The target is a DUF6176 family protein from Traorella massiliensis.

Target sequence: MKGDHMKCECSRFRVIEGKSALVDEWLSFLNHHIKETSLTLVDEKIYVEAIFRERNDEGEFLYWFTLEDEGGQKVEESTSWIDQKHLEYWYACIDEDYSSMTLESEVLLIHPDVNL

Starting nanobody, numbered sequentially along the chain: QVQLQESGGGLVQAGGSLRLSCAASAAISSFFRVGWYRQAPGKERAAAAAAYSPGTTRAADSVKGRFTISRDNAKNTVYLQMNSLKPEDTAVYYCAAKKSVYNGERYWGQGTQVTVSS

Backbone model:
């Protein structure tokens, strides 16, 4: 039962031109509220969520790594104040017109002492 | 798997109107974003308009005020109303859906041709 339907994915999203400072604020907000944000993962069935940032010749990108079970609540359906503020940043910073991409893991190794 | 089917394209004179339809195999109320993209000859595919859950819409500057995107949840269909059409609007128009915020996967229709003659 536990872990039978786990998915490990990484999606790449483009930051809207000129929004780098707002992304700084956004990521600072998430790190400042890490305990509260981590509690929202329970209903979402997300075991690990990590966000990476890259700048290159094509622009600025955020990479969204998730390890999650199936059937979790969508963040867009959350009534949590922290999720709602997080989504306000998303709408302000993420270029949804750009073709995002998603990769699934080919190999997933988890340390045997981690209970998932 | 989400299947999308566009319809409503065709030939129209400049200044005219067309309404494109995108029928979905899954409830469109469950999608985070549904958008219309277009690809003109020799150009890259670009977004024209999009609708977001719960109801915000956006349009590209080049079509703002002329194109309107809407949803009909009862008919499970997304529409693009295109008014005051110009020859530069000539393109293949694609419907695309994104189911959730954190997943970047997009589901695409096969496209419908819109040709605007002067």

All structures and binding outcomes here are computed predictions, not laboratory measurements.

Problem. The starting nanobody is the first template. Its F32, in CDR1, rests against target Y91 and E96. What does the replacement F32S do?

Solution. It is expected to hurt greatly, and the candidate cannot be placed reliably on the target. Serine is probably too small to replace the ring's contact surface.

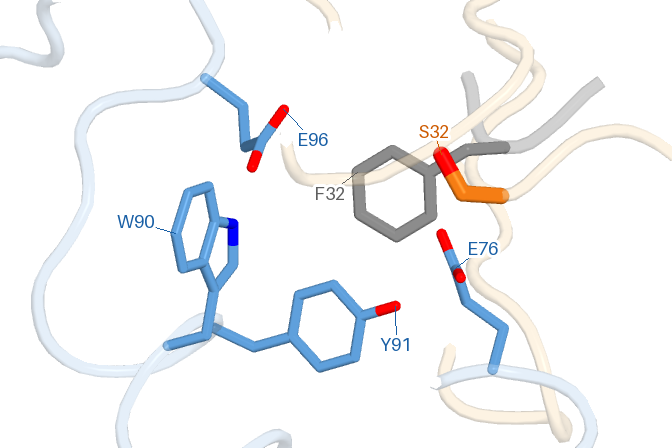
F32S near target W90, Y91 and E96, with the old side chain gray, the new one orange and the target's residues blue. Each close-up shows one of several predicted models, with close polar atoms joined by dashes; the text follows the consensus of the predictions, so the two can differ.

Problem. Binder R33 forms a salt bridge with target D97, and the backbone of S53 in CDR2 hydrogen-bonds to target Y91. How do F32K, R33Y and S53E fare together?

Solution. The set is expected to hurt badly, leaving the binding position uncertain. Losing the ring or the salt bridge could be responsible, as could adding a negative charge near an acidic surface.

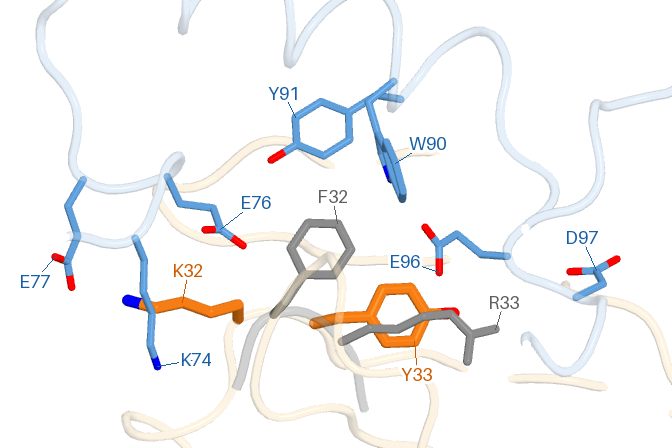
F32K and R33Y with target Y91, E96 and D97.

Problem. Binder Y52 lies against target Y91 and E96. In CDR3, K98 pairs with target E96, and the G104 backbone bonds to target S11 and T102. What follows from Y52K, K98N and G104H?

Solution. Together they are expected to hurt severely. No dependable complex emerges, and with several contact sites altered, no single replacement can be blamed.

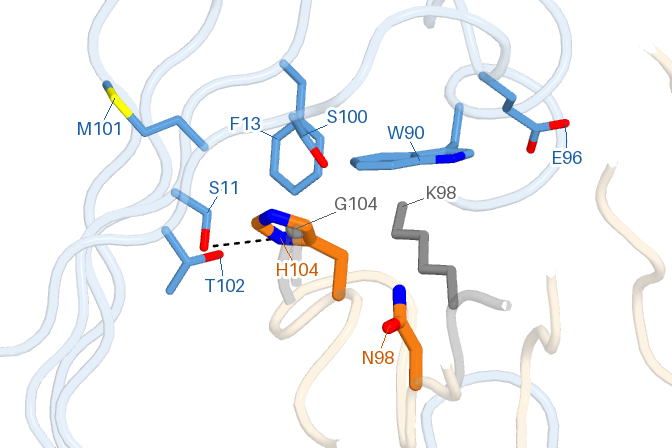
G104H and K98N with target S11, E96 and T102.

Problem. Binder R106 makes a salt bridge to target E96 and hydrogen bonds along the same loop. What if R106I joins R33Y and G104A?

Solution. This candidate is expected to hurt greatly and has no well-defined placement. Removing both arginines from the target's acidic loop is a plausible, unproven cause.

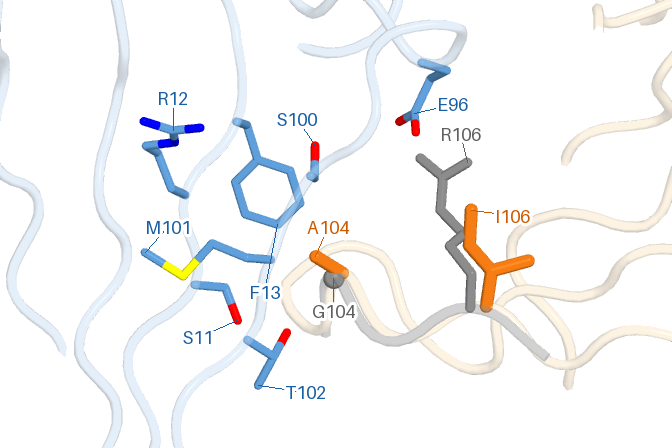
G104A and R106I with target S11, F13, E96 and T102.

Problem. Binder K98 both touches target E96 and balances its charge. What does K98N do alone?

Solution. It is expected to hurt. N98 makes no lasting target contact, and binder R33 loses its salt bridge to target D97, although a few contacts form elsewhere. A short, neutral amide apparently cannot stand in for lysine here.

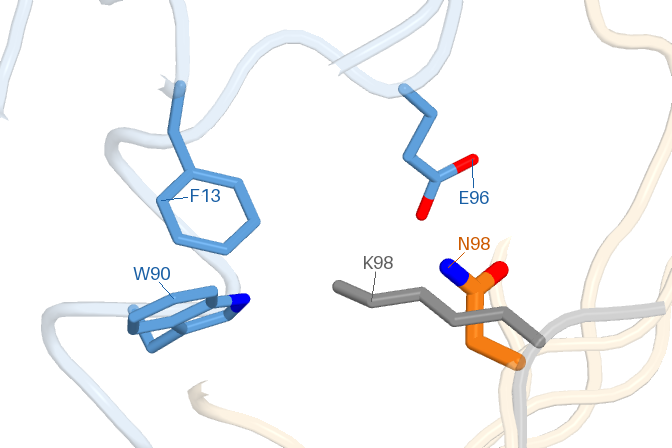
K98N with target F13, W90 and E96.

Problem. Binder F32 sits beside the aromatic Y91 and acidic E96 of the target. How does F32R fare?

Solution. Arginine is expected to hurt greatly, with no trustworthy binding arrangement. Since serine also does poorly, the site probably favors a hydrophobic ring over a polar side chain, even one that could pair with E96.

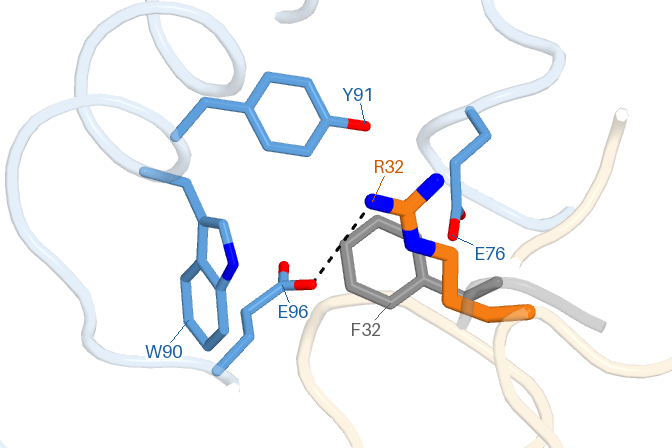
F32R with target W90, Y91 and E96.

Problem. Binder Y102, in CDR3, nestles among target E49, W64, V75, H86 and W90, hydrogen-bonding to H86 and, through its backbone, to S11. What is the effect of Y102L?

Solution. The replacement is expected to hurt. Leucine keeps contact with target W64, V75 and W90 but loses E49 and those hydrogen bonds. The pocket seems to need tyrosine's reach and polar tip as well as its hydrophobicity.

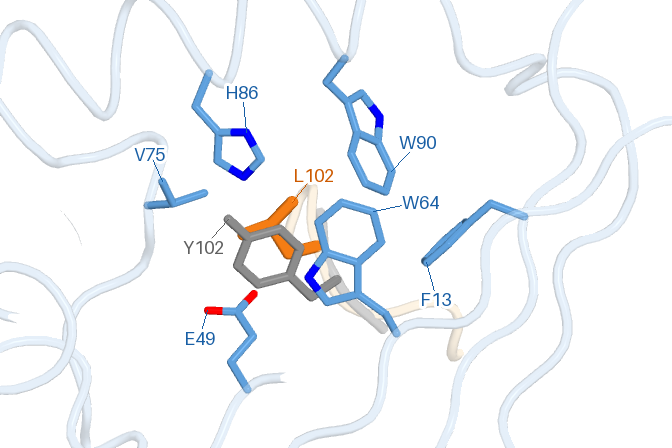
Y102L with target E49, W64, V75, H86 and W90.

Problem. Binder V101 touches V75, E76, L87 and W90 on the target's helices. What does V101I do?

Solution. It is expected to help, and the candidate becomes the template. I101 concentrates on target V75 and W90, while binder Y102 trades close contact with target V75 and H86 for I46 and T66, keeping its H86 hydrogen bond. The extra carbon may seat the loop more snugly.

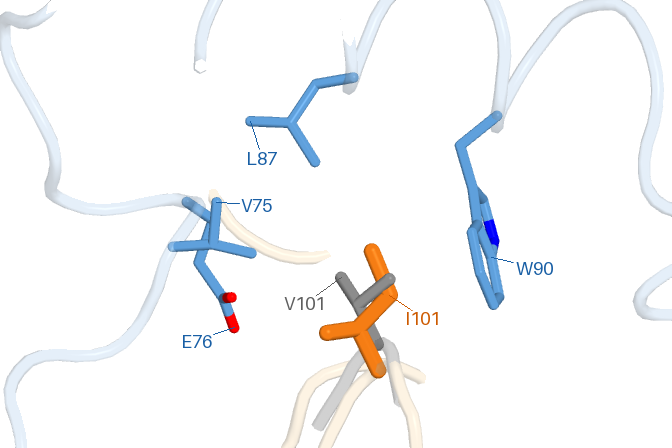
V101I with target V75, E76, L87 and W90.

Problem. Binder I101 now leans on target V75 and W90. What happens with I101K?

Solution. Lysine is expected to hurt badly, and the complex becomes uncertain. Burying a charge against these nonpolar residues is probably costly.

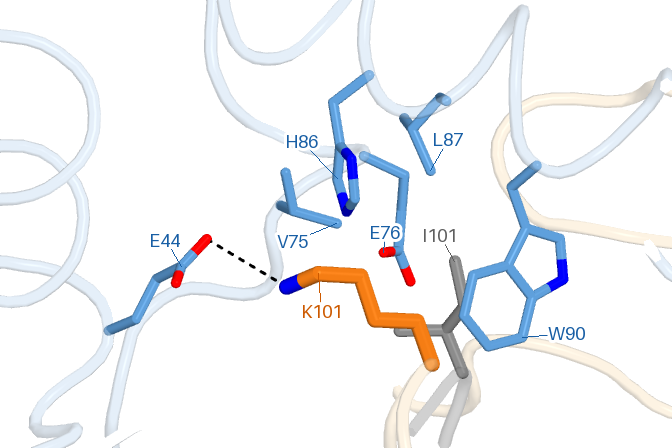
I101K with target V75, E76, L87 and W90.

Problem. Binder T56, in CDR2, has no consistent contact with the target. What does T56L change?

Solution. Leucine is expected to help and is carried into the template. It reaches target Y91, probably adding hydrophobic contact that the shorter threonine cannot supply.

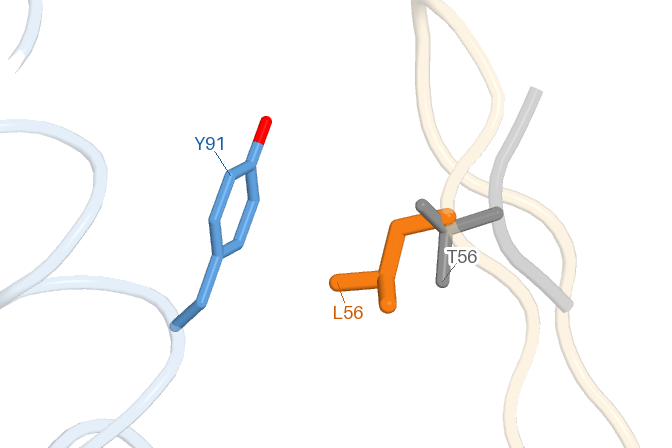
T56L with target Y91.

Problem. In the current template, binder S100 in CDR3 makes no lasting target contact. How does S100W fare?

Solution. It is expected to hurt greatly. Tryptophan does reach target T66 and E68, so the contacts do not explain the loss.

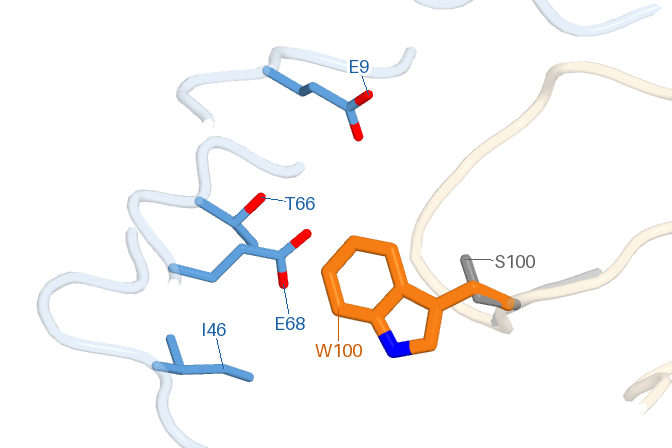
S100W with target I46, T66 and E68.

Problem. The backbones of binder G104 and E105 bond to target T102, and G104 also bonds to target S11. What if S100W comes with G104A and E105H?

Solution. The combination is expected to help, and all three replacements enter the template. W100 now touches target I46 as well as T66 and E68. A104 adds contact with target F13, S100 and M101, and the backbone bonds survive. Alanine may fill a small gap, and histidine removes a negative charge facing an acidic target. One or both apparently make tryptophan acceptable, but their shares cannot be separated.

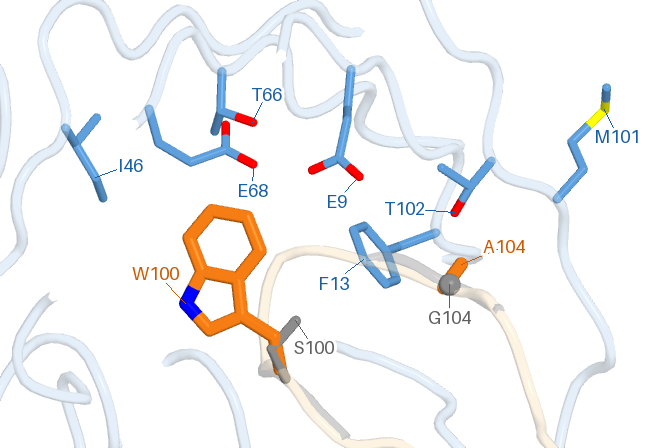
G104A and S100W with target F13, I46, T66, E68 and M101.

Problem. Binder I28 in CDR1 has no regular target contact, P54 in CDR2 only grazes target Y91, and the H105 backbone bonds to target T102. What do I28V, P54A and H105N do?

Solution. They are expected to make little difference, so the template stays. N105 bonds to the backbone of target T102, while binder S53 loses its bond to target Y91. Histidine itself seems unnecessary at 105.

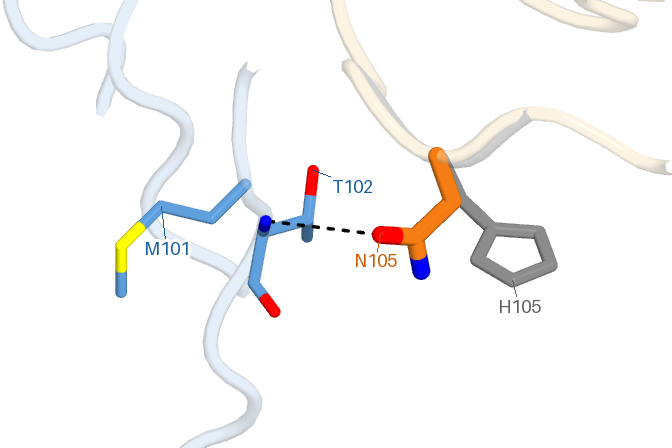
H105N with target M101 and T102.

Problem. Binder R106 holds target E96 through a salt bridge and a bond to its backbone. What if R106Y accompanies I28V and P54A?

Solution. Predicted binding is about the same, and the template is kept. Y106 hydrogen-bonds to target E96, binder Y37 shifts its bond from target E96 to D97, and binder S53 again loses its bond to Y91. A neutral hydrogen-bond donor appears adequate at 106 in this setting.

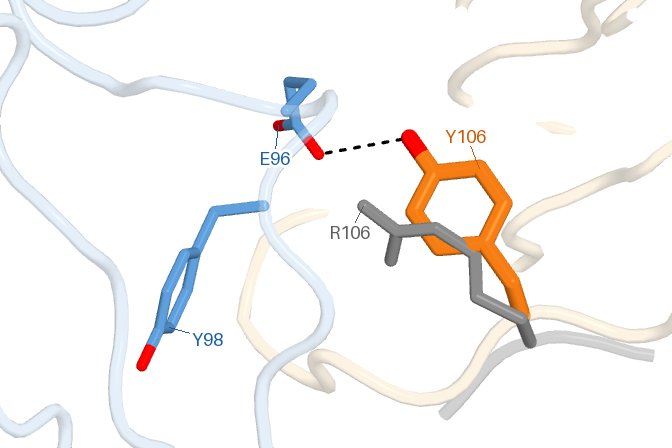
R106Y with target E96 and Y98.

Problem. Binder K98 also forms a salt bridge with target E96. What does K98Y do?

Solution. Here tyrosine is expected to hurt severely, leaving no reliable placement. Taken with K98N, this suggests that the positive charge matters, and the ring may also crowd the site.

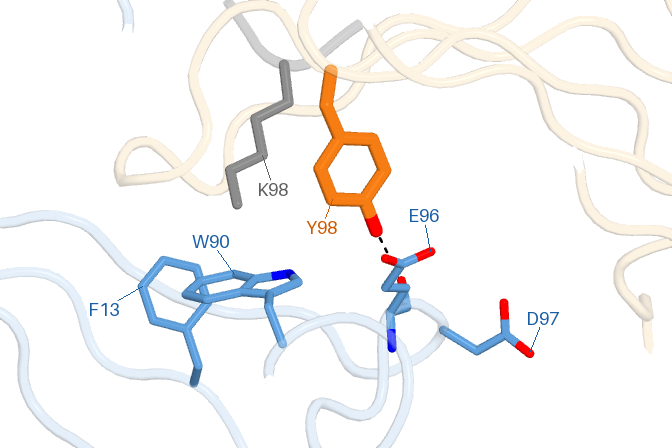
K98Y with target W90, E96 and D97.

Problem. Binder I101 contacts target V75 and W90. How does the return to valine, I101V, fare in this template?

Solution. It is expected to hurt greatly. V101 touches target E76 and W90 but misses V75, and new contacts by binder F32, W100 and Y102 do not compensate. This agrees with V101I and suggests that isoleucine fills the space better.

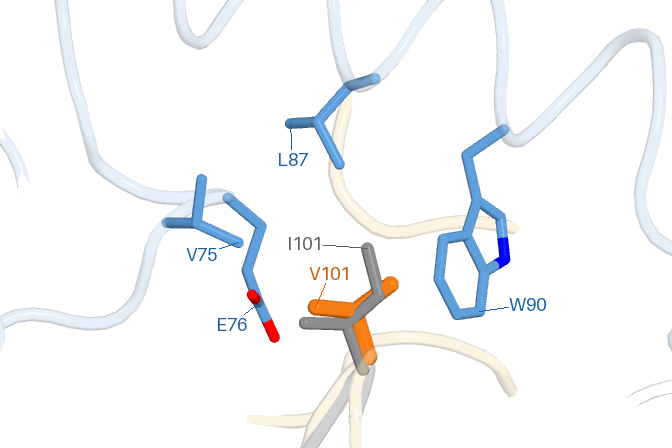
I101V with target V75, E76, L87 and W90.

Problem. Binder N103, in CDR3, hydrogen-bonds to E9 and T102 on the target's strands. What does N103Q do?

Solution. The longer amide is expected to hurt badly. Q103 loses both bonds and only brushes target F13, while binder W100 loses contact with target I46 and T66. The added length probably misplaces the amide and disturbs the loop.

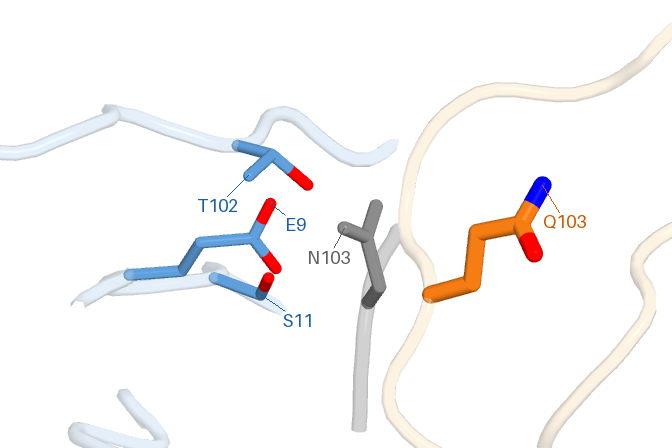
N103Q with target E9, S11 and T102.

The best design carries T56L, S100W, V101I, G104A and E105H. It is predicted to bind far better than the starting nanobody, with a confidently modelled interface.

Final sequence: QVQLQESGGGLVQAGGSLRLSCAASAAISSFFRVGWYRQAPGKERAAAAAAYSPGLTRAADSVKGRFTISRDNAKNTVYLQMNSLKPEDTAVYYCAAKKWIYNAHRYWGQGTQVTVSS

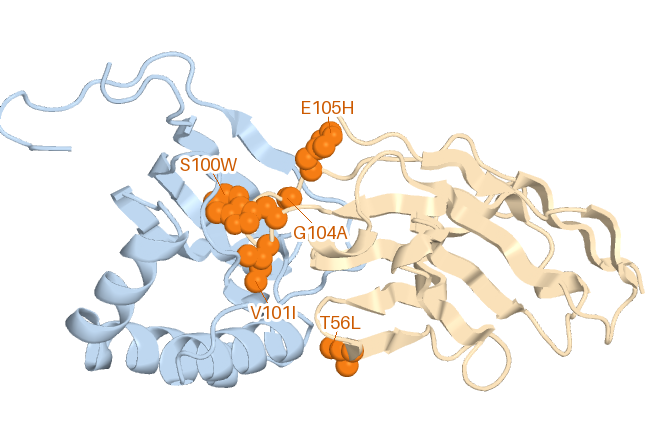
The final complex, with the target pale blue, the binder pale orange and the side chains that differ from the start as orange spheres.

The predictions favor a binder whose CDR3 fits closely between the target's helices and strands. Binder position 101 does best with isoleucine against target V75 and W90, 102 with tyrosine reaching W64 and H86, and 103 with asparagine bonding to E9 and T102. Tryptophan at 100 is favored only in the candidate that also changes 104 and 105, where a small alanine preserves the backbone bonds to the target's strands.

Around target Y91, the predictions favor hydrophobic cover from binder F32 and L56, with Y52 alongside. The target's acidic E96 and D97 are met by binder K98 and R33, though R33 and Y52 are never tested alone. Binder positions 28, 54, 105 and 106 appear more tolerant.

The changes to avoid are serine or a positive charge at binder position 32, loss of the lysine at 98, a charged or smaller side chain at 101, leucine at 102 and a longer amide at 103.